Antibody Fv design against a Filimonas lacunae HTH domain

A tryptophan on a short helix marks this site on the Cro/C1-type HTH DNA-binding domain-containing protein of Filimonas lacunae. All structures and outcomes here come from computation, with nothing measured experimentally.

Target sequence: MPRNSTYVKEGILTGKIKTWEQIFDLYSISWIALDSGFRNATLRKKSRDTADFNAKETLKLAALFGLTYGQLHKFNLKCTGNKEYFK

Starting Fv: VH: QVQLQQPGAELVKPGASVRLSCKASGYTDDEDIVYWVRQRPGQGLQSIGGILIEDGLTNFNERFKTKATLTVDKSSSIAYLQLNSLTSEDSAVYYCTRTNPDDYDGAFEYWGQGTLVTVSA VL: DIQMTQTTSSLSASLGDRVTISCRASQDVYNFVNWYQQKPDGTVKLLIYYTSNLQSGVSSRFSGSGSGTDYSLTIKNLEQEDIATYFCQQYLLRPATFGGGTKLEIK

The two are predicted to dock like this:
């Protein structure tokens, strides 16, 4: 099972990763759960509705991926598909 | 809501291996992680590592990577810590812990009573 | 691994006192810090999670604070039952790590 946090970081920063499913292809949900303390079910649920990640959760996952809070938060907002957030 | 049961003590010889058990009762969830903590006499708590019950994945504190092995038997709800090549420096109390399954925060809310391992010739 | 340091290994205080136990992280842990109490019989209990949240069933005489690398636990109106060793723990990244502990004795 893959555990490539560096590839996740780079894919998010370059725009090659656009979805949490693409994150899970590089860093399996079970490894993320073990490395962060998240529940698999919580990760599955919130990855499909990324606006539900709160600030505390975003900080933890950002630290795990080597991103800033703002970088991961912005990615999660883009996953909702609502361009109005960026006008 | 979760209770963790550990044997009280183990007496072992230097050079041997020992396998410590931690049996969960009450609410359990295969998405839980079982954590292990060591405490040497007169010293503080040291994280050993954790095992994800669902698929047996493990991570370890750096100092325990070669000393310890974690396994779990999902059917019996028993987690195991195996310690290898025992020396007197491995004499300690070993705790198992879990987080609250309804809480994503990851705090160690549930603790076993600990197993005292004594390594003696 | 992220190290947690409690430089005070033991502390002596009187009943009714207020004490503060300090903990320093080797890097910013973004308030992912817990505090635990270990009684003399070896039993361990979660007191505070995420820096300042009081665990259910824990006396409001306990409080936590801090940010960045510096965190503290405060116990007011010390009682005999507070004789214990207190540990901080970071849980930003796993495996989590504990401070060395601060043993509280009541004179």
């Amino acid at each position: 099972m893959p555990r490539n946090s560096t590839y996740v970081k780079e894919g998010i920063l370059t725009g090659k990763i656009k979805t949490w499913e693409q994150i899970f292809d590089l860093y399996s949900i079970s490894w993320i759960a073990l490395d962060s303390g998240f529940r698999n079910a919580t990760l599955r649920k919130k990855s499909r509705d990324t606006a539900d990640f709160n600030a505390k959760e975003t900080l933890k996952l950002a630290a795990l991926f080597g991103l800033t809070y703002g970088q991961l938060h912005k990615f999660n907002l883009k996953c909702t598909g609502n361009k109005e957030y960026f006008k | 809501q979760v209770q963790l049961q550990q044997p009280g003590a183990e007496l072992v010889k230097p050079g041997a291996s020992v396998r410590l058990s931690c049996k969960a009762s009450g609410y359990t969830d295969d998405e839980d992680i079982v954590y292990w903590v060591r405490q040497r006499p007169g010293q503080g708590l040291q994280s050993i590592g954790g095992i994800l019950i669902e698929d047996g994945l493990t991570n370890f504190n750096e100092r325990f990577k070669t000393k310890a092995t974690l396994t779990v038997d999902k059917s019996s709800s028993i987690a195991y810590l195996q310690l290898n090549s025992l020396t007197s420096e491995d004499s300690a109390v070993y705790y198992c812990t879990r987080t609250n399954p309804d809480d994503y925060d990851g705090a160690f809310e549930y603790w076993g009573q600990g197993t005292l391992v004594t390594v003696s010739a | 691994d992220i190290q947690m340091t409690q430089t005070t290994s033991s502390l002596s205080a009187s009943l009714g006192d207020r004490v503060t136990i300090s903990c320093r992280a080797s890097q910013d842990v973004y308030n992912f810090v817990n505090w635990y109490q270990q009684k003399p019989d070896g039993t361990v209990k979660l007191l505070i999670y995420y820096t300042s949240n009081l665990q259910s069933g824990v006396s409001s005489r306990f409080s936590g604070s801090g940010s960045g690398t510096d965190y503290s636990l405060t116990i007011k109106n010390l009682e005999q039952e507070d004789i214990a060793t207190y540990f901080c723990q970071q849980y930003l990244l796993r495996p989590a790590t504990f401070g060395g502990g601060t043993k509280l004795e009541i004179k």

H: and L: mark the binder's heavy and light chains, and unprefixed residues belong to the target. Numbering is sequential along each chain, not an antibody scheme. Each round mutates the best design so far, called the reference, and is compared with it.

Round 1. It would seem that H:p.Asp105Glu/L:p.Leu92Val leaves predicted affinity far lower. In CDR-H3, the longer glutamate keeps the salt bridge to Lys56 and adds a backbone hydrogen bond to Lys60. In CDR-L3, leucine rests against Ala63, whereas the shorter valine only grazes it and Lys60. Looser packing may contribute, but neither mutation is isolated. The starting design remains the reference.

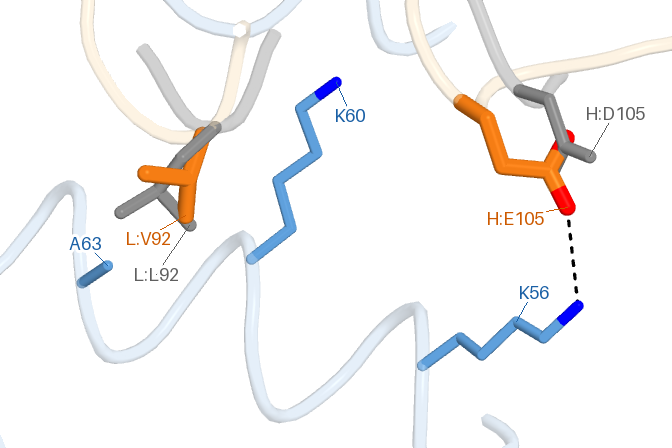
H:p.Asp105Glu/L:p.Leu92Val beside Lys56, Lys60 and Ala63, with old side chains gray, new ones orange and target residues blue. Each close-up shows one of several predicted models, with close polar atoms joined by dashes; the text goes by what most predictions agree on, which may be fewer bonds.

Round 2. Introducing H:p.Leu57Phe/H:p.Thr58Ile into CDR-H2 greatly lowers predicted affinity. H:Leu57 nestles among Met1, Ser30, Trp31 and Leu34, and the flat phenylalanine ring loses Leu34, suggesting a poorer fit. Position 58 stays peripheral. Arg39 gains packing partners but loses its salt bridge to H:Asp32. Both mutations are dropped.

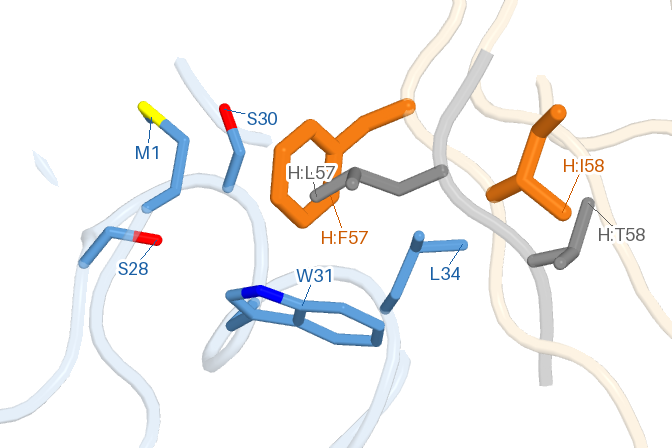
H:p.Leu57Phe/H:p.Thr58Ile with Met1, Ser30, Trp31 and Leu34.

Round 3. With L:p.Tyr91Gly/L:p.Arg94Gly, the binder is predicted to bind more readily. Both CDR-L3 positions keep their backbone hydrogen bonds, 91 to Lys60 and 94 to Asp35. Losing the arginine gives up packing against Asp35 and Ser36 but removes a positive charge near Lys60, which plausibly relieves repulsion. H:Tyr104 gains hydrogen bonds to Thr42 and Lys60, and H:Glu31 a salt bridge to Arg39, while H:Asn59 loses its bond to Asp35. The pair enters the reference together.

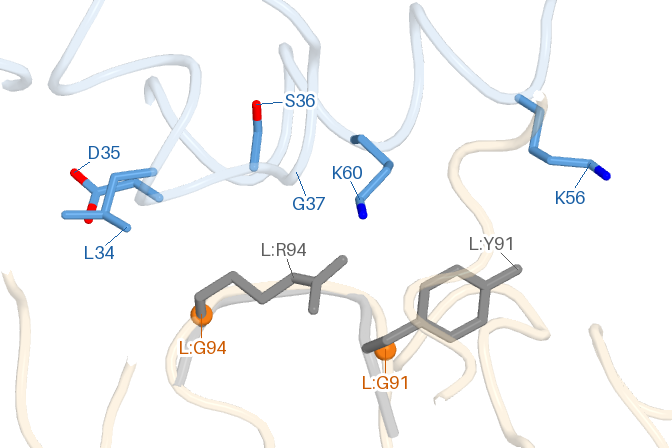
L:p.Tyr91Gly/L:p.Arg94Gly near Asp35, Ser36 and Lys60.

Round 4. Modeling suggests that, upon L:p.Leu93Arg, the binder gains affinity. This CDR-L3 leucine lies against Leu64, while the arginine only brushes Asp35 and Ala63. H:Tyr104 switches its hydrogen bond from Thr42 to Glu57, and H:Glu54 loses one to Asn40. Attraction to the acidic Asp35 is conceivable, but the contacts do not clearly explain the gain. The mutation is carried forward.

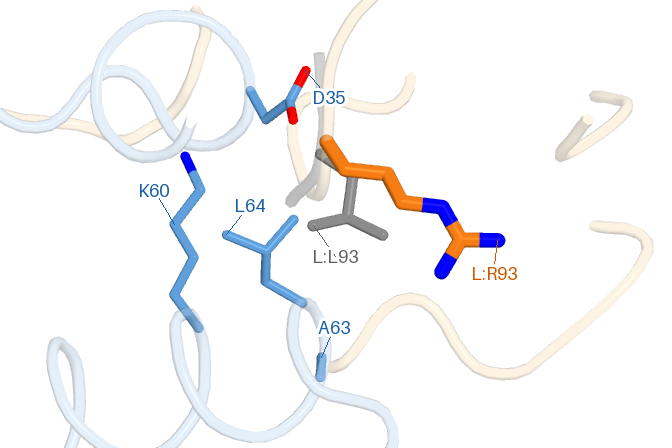
L:p.Leu93Arg with Asp35, Ala63 and Leu64.

Round 5. It would seem that H:p.Leu57Glu/H:p.Asp105Thr leaves predicted affinity much lower. The complex cannot be modeled reliably, so the new contacts are unknown. Putting a carboxylate in the largely nonpolar Trp31 patch and removing the acid that pairs with Lys56 could each be costly. The reference stands.

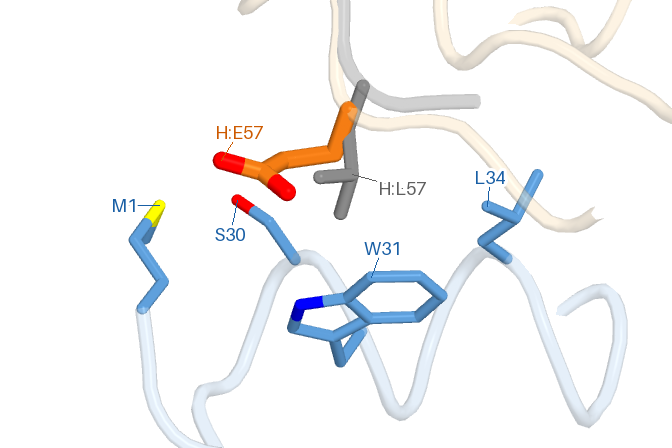
H:p.Leu57Glu with Met1, Ser30, Trp31 and Leu34.

Round 6. Introducing H:p.Asp105Leu lowers predicted affinity. Leucine cannot form the salt bridge to Lys56 and only skims Lys60. L:Phe32 also loses contact with Lys56, and the H:Glu31–Arg39 and H:Tyr104–Glu57 links go, although H:Glu54 now pairs with Arg44. This single mutation suggests that the aspartate's charge matters, and the aspartate stays.

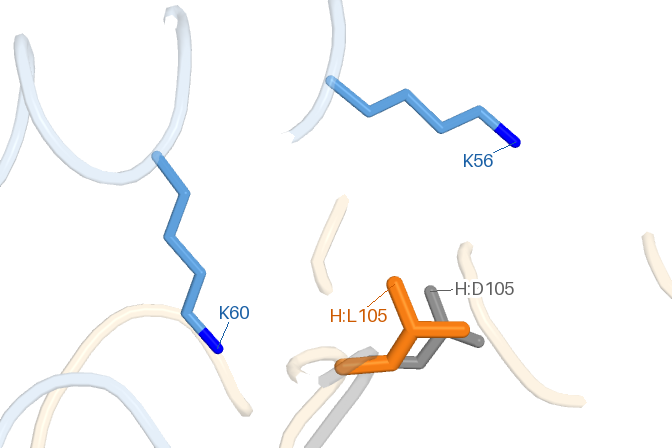
H:p.Asp105Leu beside Lys56 and Lys60.

Round 7. With H:p.Leu57Ser/L:p.Phe32Trp/L:p.Tyr50Trp, the binder is expected to bind far less readily. The small, polar serine loses Trp31 and scarcely reaches Met1, Ser30 or Leu34. The tryptophans in CDR-L1 and CDR-L2 preserve the lysine contacts, and L:Trp32 adds Leu59. The emptied patch is the likeliest cause, though it is not tested alone. None of the three is kept.

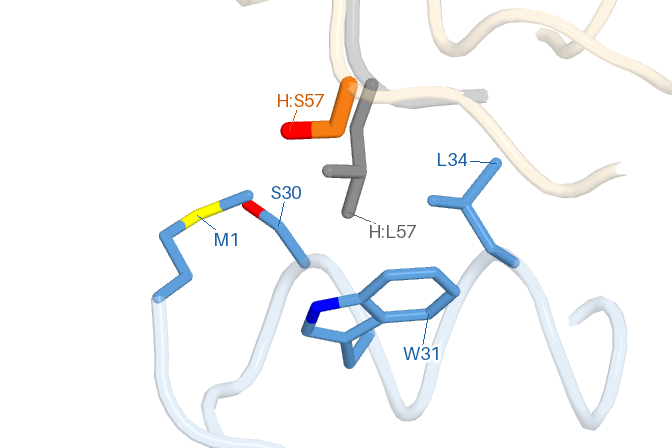
H:p.Leu57Ser with Met1, Ser30, Trp31 and Leu34.

Round 8. Modeling suggests that, upon L:p.Tyr30Ser, the binder loses affinity. The CDR-L1 tyrosine covers Leu59 and Ala63, whereas serine makes only faint contact with Leu59. H:Tyr104 also trades Glu57 for Thr42. This nonpolar stretch of helix probably needs a large side chain to bury it, and the reference keeps its tyrosine.

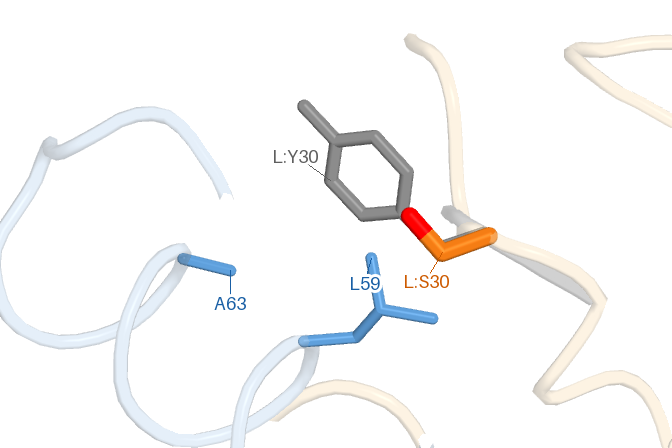
L:p.Tyr30Ser beside Leu59 and Ala63.

Round 9. It would seem that H:p.Leu57Trp leaves predicted affinity far lower. No trustworthy pose emerges. Since nothing else is mutated, the loss traces to position 57, where an indole is presumably too bulky for the space leucine fills. Hydrophobicity alone does not appear to suffice, and the mutation is discarded.

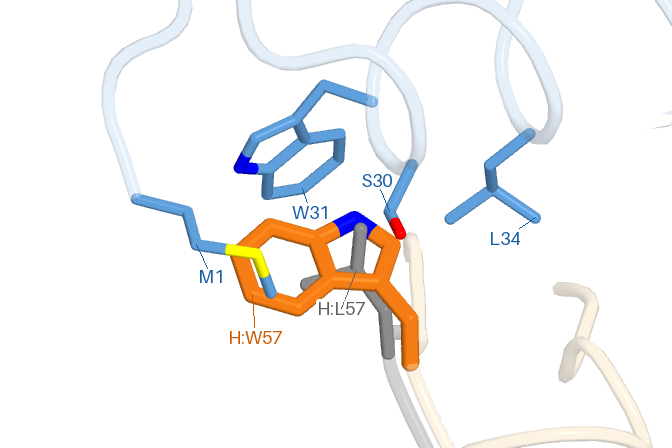
H:p.Leu57Trp laid onto the earlier design's pose, with Met1, Ser30, Trp31 and Leu34.

Round 10. Introducing H:p.Thr58Ser/H:p.Phe108Gln/L:p.Ala96Tyr raises predicted affinity. H:Ser58 stays at the fringe of Trp31 and Leu34, and position 108 in CDR-H3 has no lasting target contact either way. In CDR-L3, tyrosine reaches lightly to Ser36, Gly37 and Lys60, where alanine made no stable contact. H:Asn59 regains its hydrogen bond to Asp35, while H:Tyr104 loses its bond to Glu57. These modest changes single out no cause, and all three mutations join the reference.

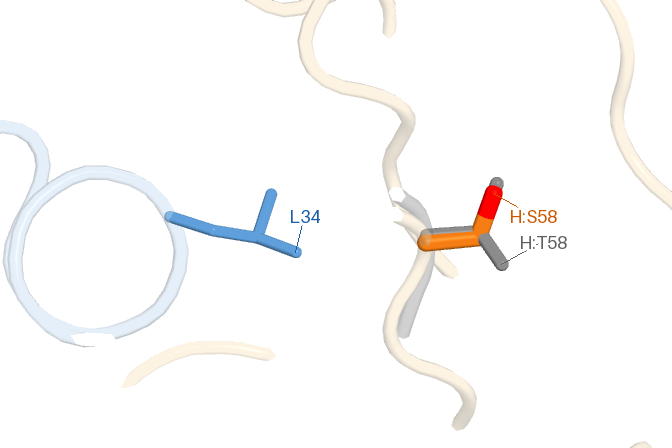
H:p.Thr58Ser near Leu34.

Round 11. With H:p.Tyr27Arg/H:p.Tyr104Lys/L:p.Gly91Leu, the binder is predicted to bind much less readily. H:Tyr104 lies against Phe38, Lys56 and Glu57 and bonds to Lys60 through its backbone, and the lysine keeps none of this. In CDR-H1, position 27 loses a faint contact with Arg39. L:Leu91 still bonds to Lys60, but L:Gly94 lets go of Asp35. Two added positive charges may be unwelcome on so basic a surface. The reference is unchanged.

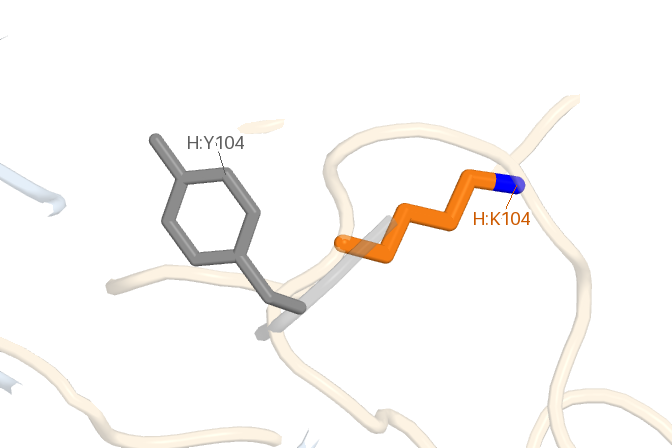
H:p.Tyr104Lys, with the old binder laid onto the new pose and no target residue close enough to draw.

Round 12. Modeling suggests that, upon H:p.Gly50Ile/H:p.Leu57Ile/L:p.Tyr50Glu, the binder loses a great deal of affinity. Locally, the contacts look favorable: H:Ile57 keeps leucine's partners, H:Ile50 in CDR-H2 presses on Leu34, and L:Glu50 replaces packing against Lys56 with a salt bridge. However, H:Asp105 loses its own bridge to Lys56, and H:Asn59 shifts from Leu34 and Asp35 to Trp31. The new contacts may simply displace established ones. The set is dropped.

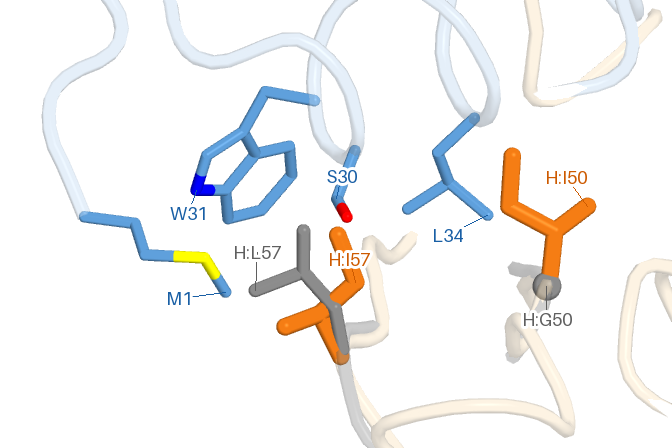
H:p.Gly50Ile/H:p.Leu57Ile with Met1, Ser30, Trp31 and Leu34.

Round 13. It would seem that L:p.Leu92Phe leaves predicted affinity about where it was. The ring keeps Ala63 and adds Lys60, while L:Tyr30 loses Leu59. H:Glu54 gains a hydrogen bond to Asn40 as H:Asn59 loses one to Asp35. Gains and losses appear to cancel, and the reference retains leucine.

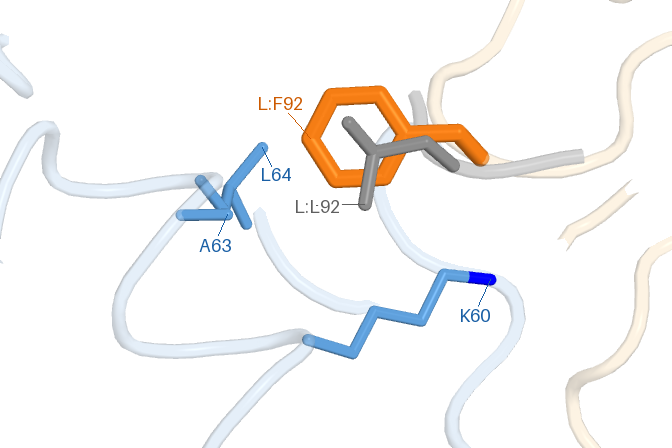
L:p.Leu92Phe with Lys60, Ala63 and Leu64.

Round 14. Introducing H:p.Ile33Thr/H:p.Tyr104Gly/H:p.Asp105Leu lowers predicted affinity. In CDR-H1, threonine hardly reaches Leu34, which isoleucine covers. H:Gly104 keeps the backbone bond to Lys60 but gives up the ring's packing, and H:Leu105 again forfeits the Lys56 salt bridge. That last mutation is unfavorable alone in round 6, so the cost of the other two is unclear. None is kept.

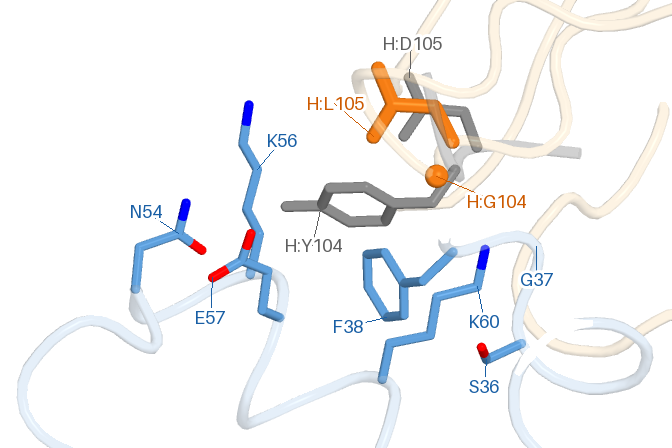
H:p.Tyr104Gly/H:p.Asp105Leu with Phe38, Lys56, Glu57 and Lys60.

Round 15. With L:p.Tyr50Leu/L:p.Gly91Tyr, the binder is expected to bind far less readily. L:Leu50 still meets Lys56, and the restored L:Tyr91 keeps the backbone bond to Lys60. Yet the pose moves, and H:Tyr104 loses Phe38 and its bond to Lys60. Together with rounds 3 and 11, this hints that bulk at L:91 crowds CDR-H3, although that position is never mutated alone. The reference stands.

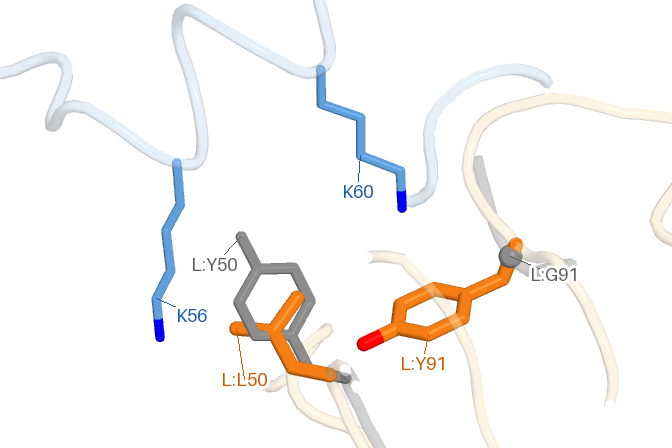
L:p.Tyr50Leu/L:p.Gly91Tyr beside Lys56 and Lys60.

Round 16. Modeling suggests that, upon H:p.Ile51Thr/L:p.Leu92Ile, the binder roughly retains its affinity. Position 51 in CDR-H2 only grazes Leu34 with either residue. L:Ile92 holds Ala63 and adds Lys60, as phenylalanine does, so this position seems to accept several sizeable nonpolar shapes. Neither mutation is adopted.

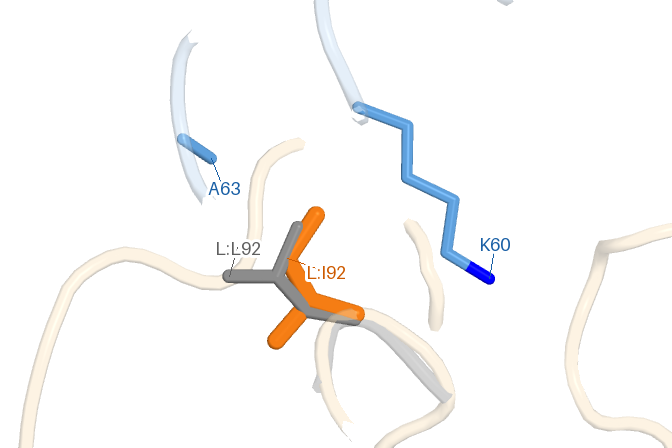
H:p.Ile51Thr/L:p.Leu92Ile at light-chain position 92, with Lys60 and Ala63.

The best design is the round 10 reference, carrying H:p.Thr58Ser/H:p.Phe108Gln/L:p.Tyr91Gly/L:p.Leu93Arg/L:p.Arg94Gly/L:p.Ala96Tyr. Its interface is modeled with confidence, and its predicted affinity is far above that of the start.

Final Fv: VH: QVQLQQPGAELVKPGASVRLSCKASGYTDDEDIVYWVRQRPGQGLQSIGGILIEDGLSNFNERFKTKATLTVDKSSSIAYLQLNSLTSEDSAVYYCTRTNPDDYDGAQEYWGQGTLVTVSA VL: DIQMTQTTSSLSASLGDRVTISCRASQDVYNFVNWYQQKPDGTVKLLIYYTSNLQSGVSSRFSGSGSGTDYSLTIKNLEQEDIATYFCQQGLRGPYTFGGGTKLEIK

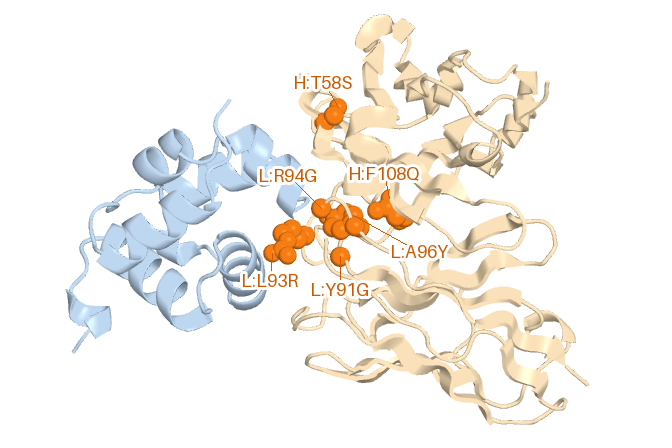
The final complex, with the target pale blue, the binder pale orange and side chains that differ from the start as orange spheres.

Against this target, the predictions favor leucine at H:57 in the Trp31–Leu34 patch, flanked by H:Ile33, H:Leu52 and H:Asn59. Every variant replacing it fares far worse, though only tryptophan is tested alone. The basic residues are met by acids: H:Asp105 at Lys56, and H:Asp29, H:Glu31 and H:Asp32 around Arg39. Aromatic rings cover the helix bearing Lys56 and Lys60, with L:Tyr30 over Leu59 and Ala63, L:Phe32 and L:Tyr50 along the lysine side chains, and H:Tyr104 reaching across to Phe38.

In CDR-L3, the predictions favor glycines at L:91 and L:94, which bond through the backbone, and arginine at L:93, which lies against Leu64 in the final model. Leucine, isoleucine and phenylalanine all serve at L:92. They argue against reshaping H:57, neutralizing H:105 or shrinking L:30 and, less firmly, against bulk at L:91, positive charge beside Lys60 or a second acid competing for Lys56.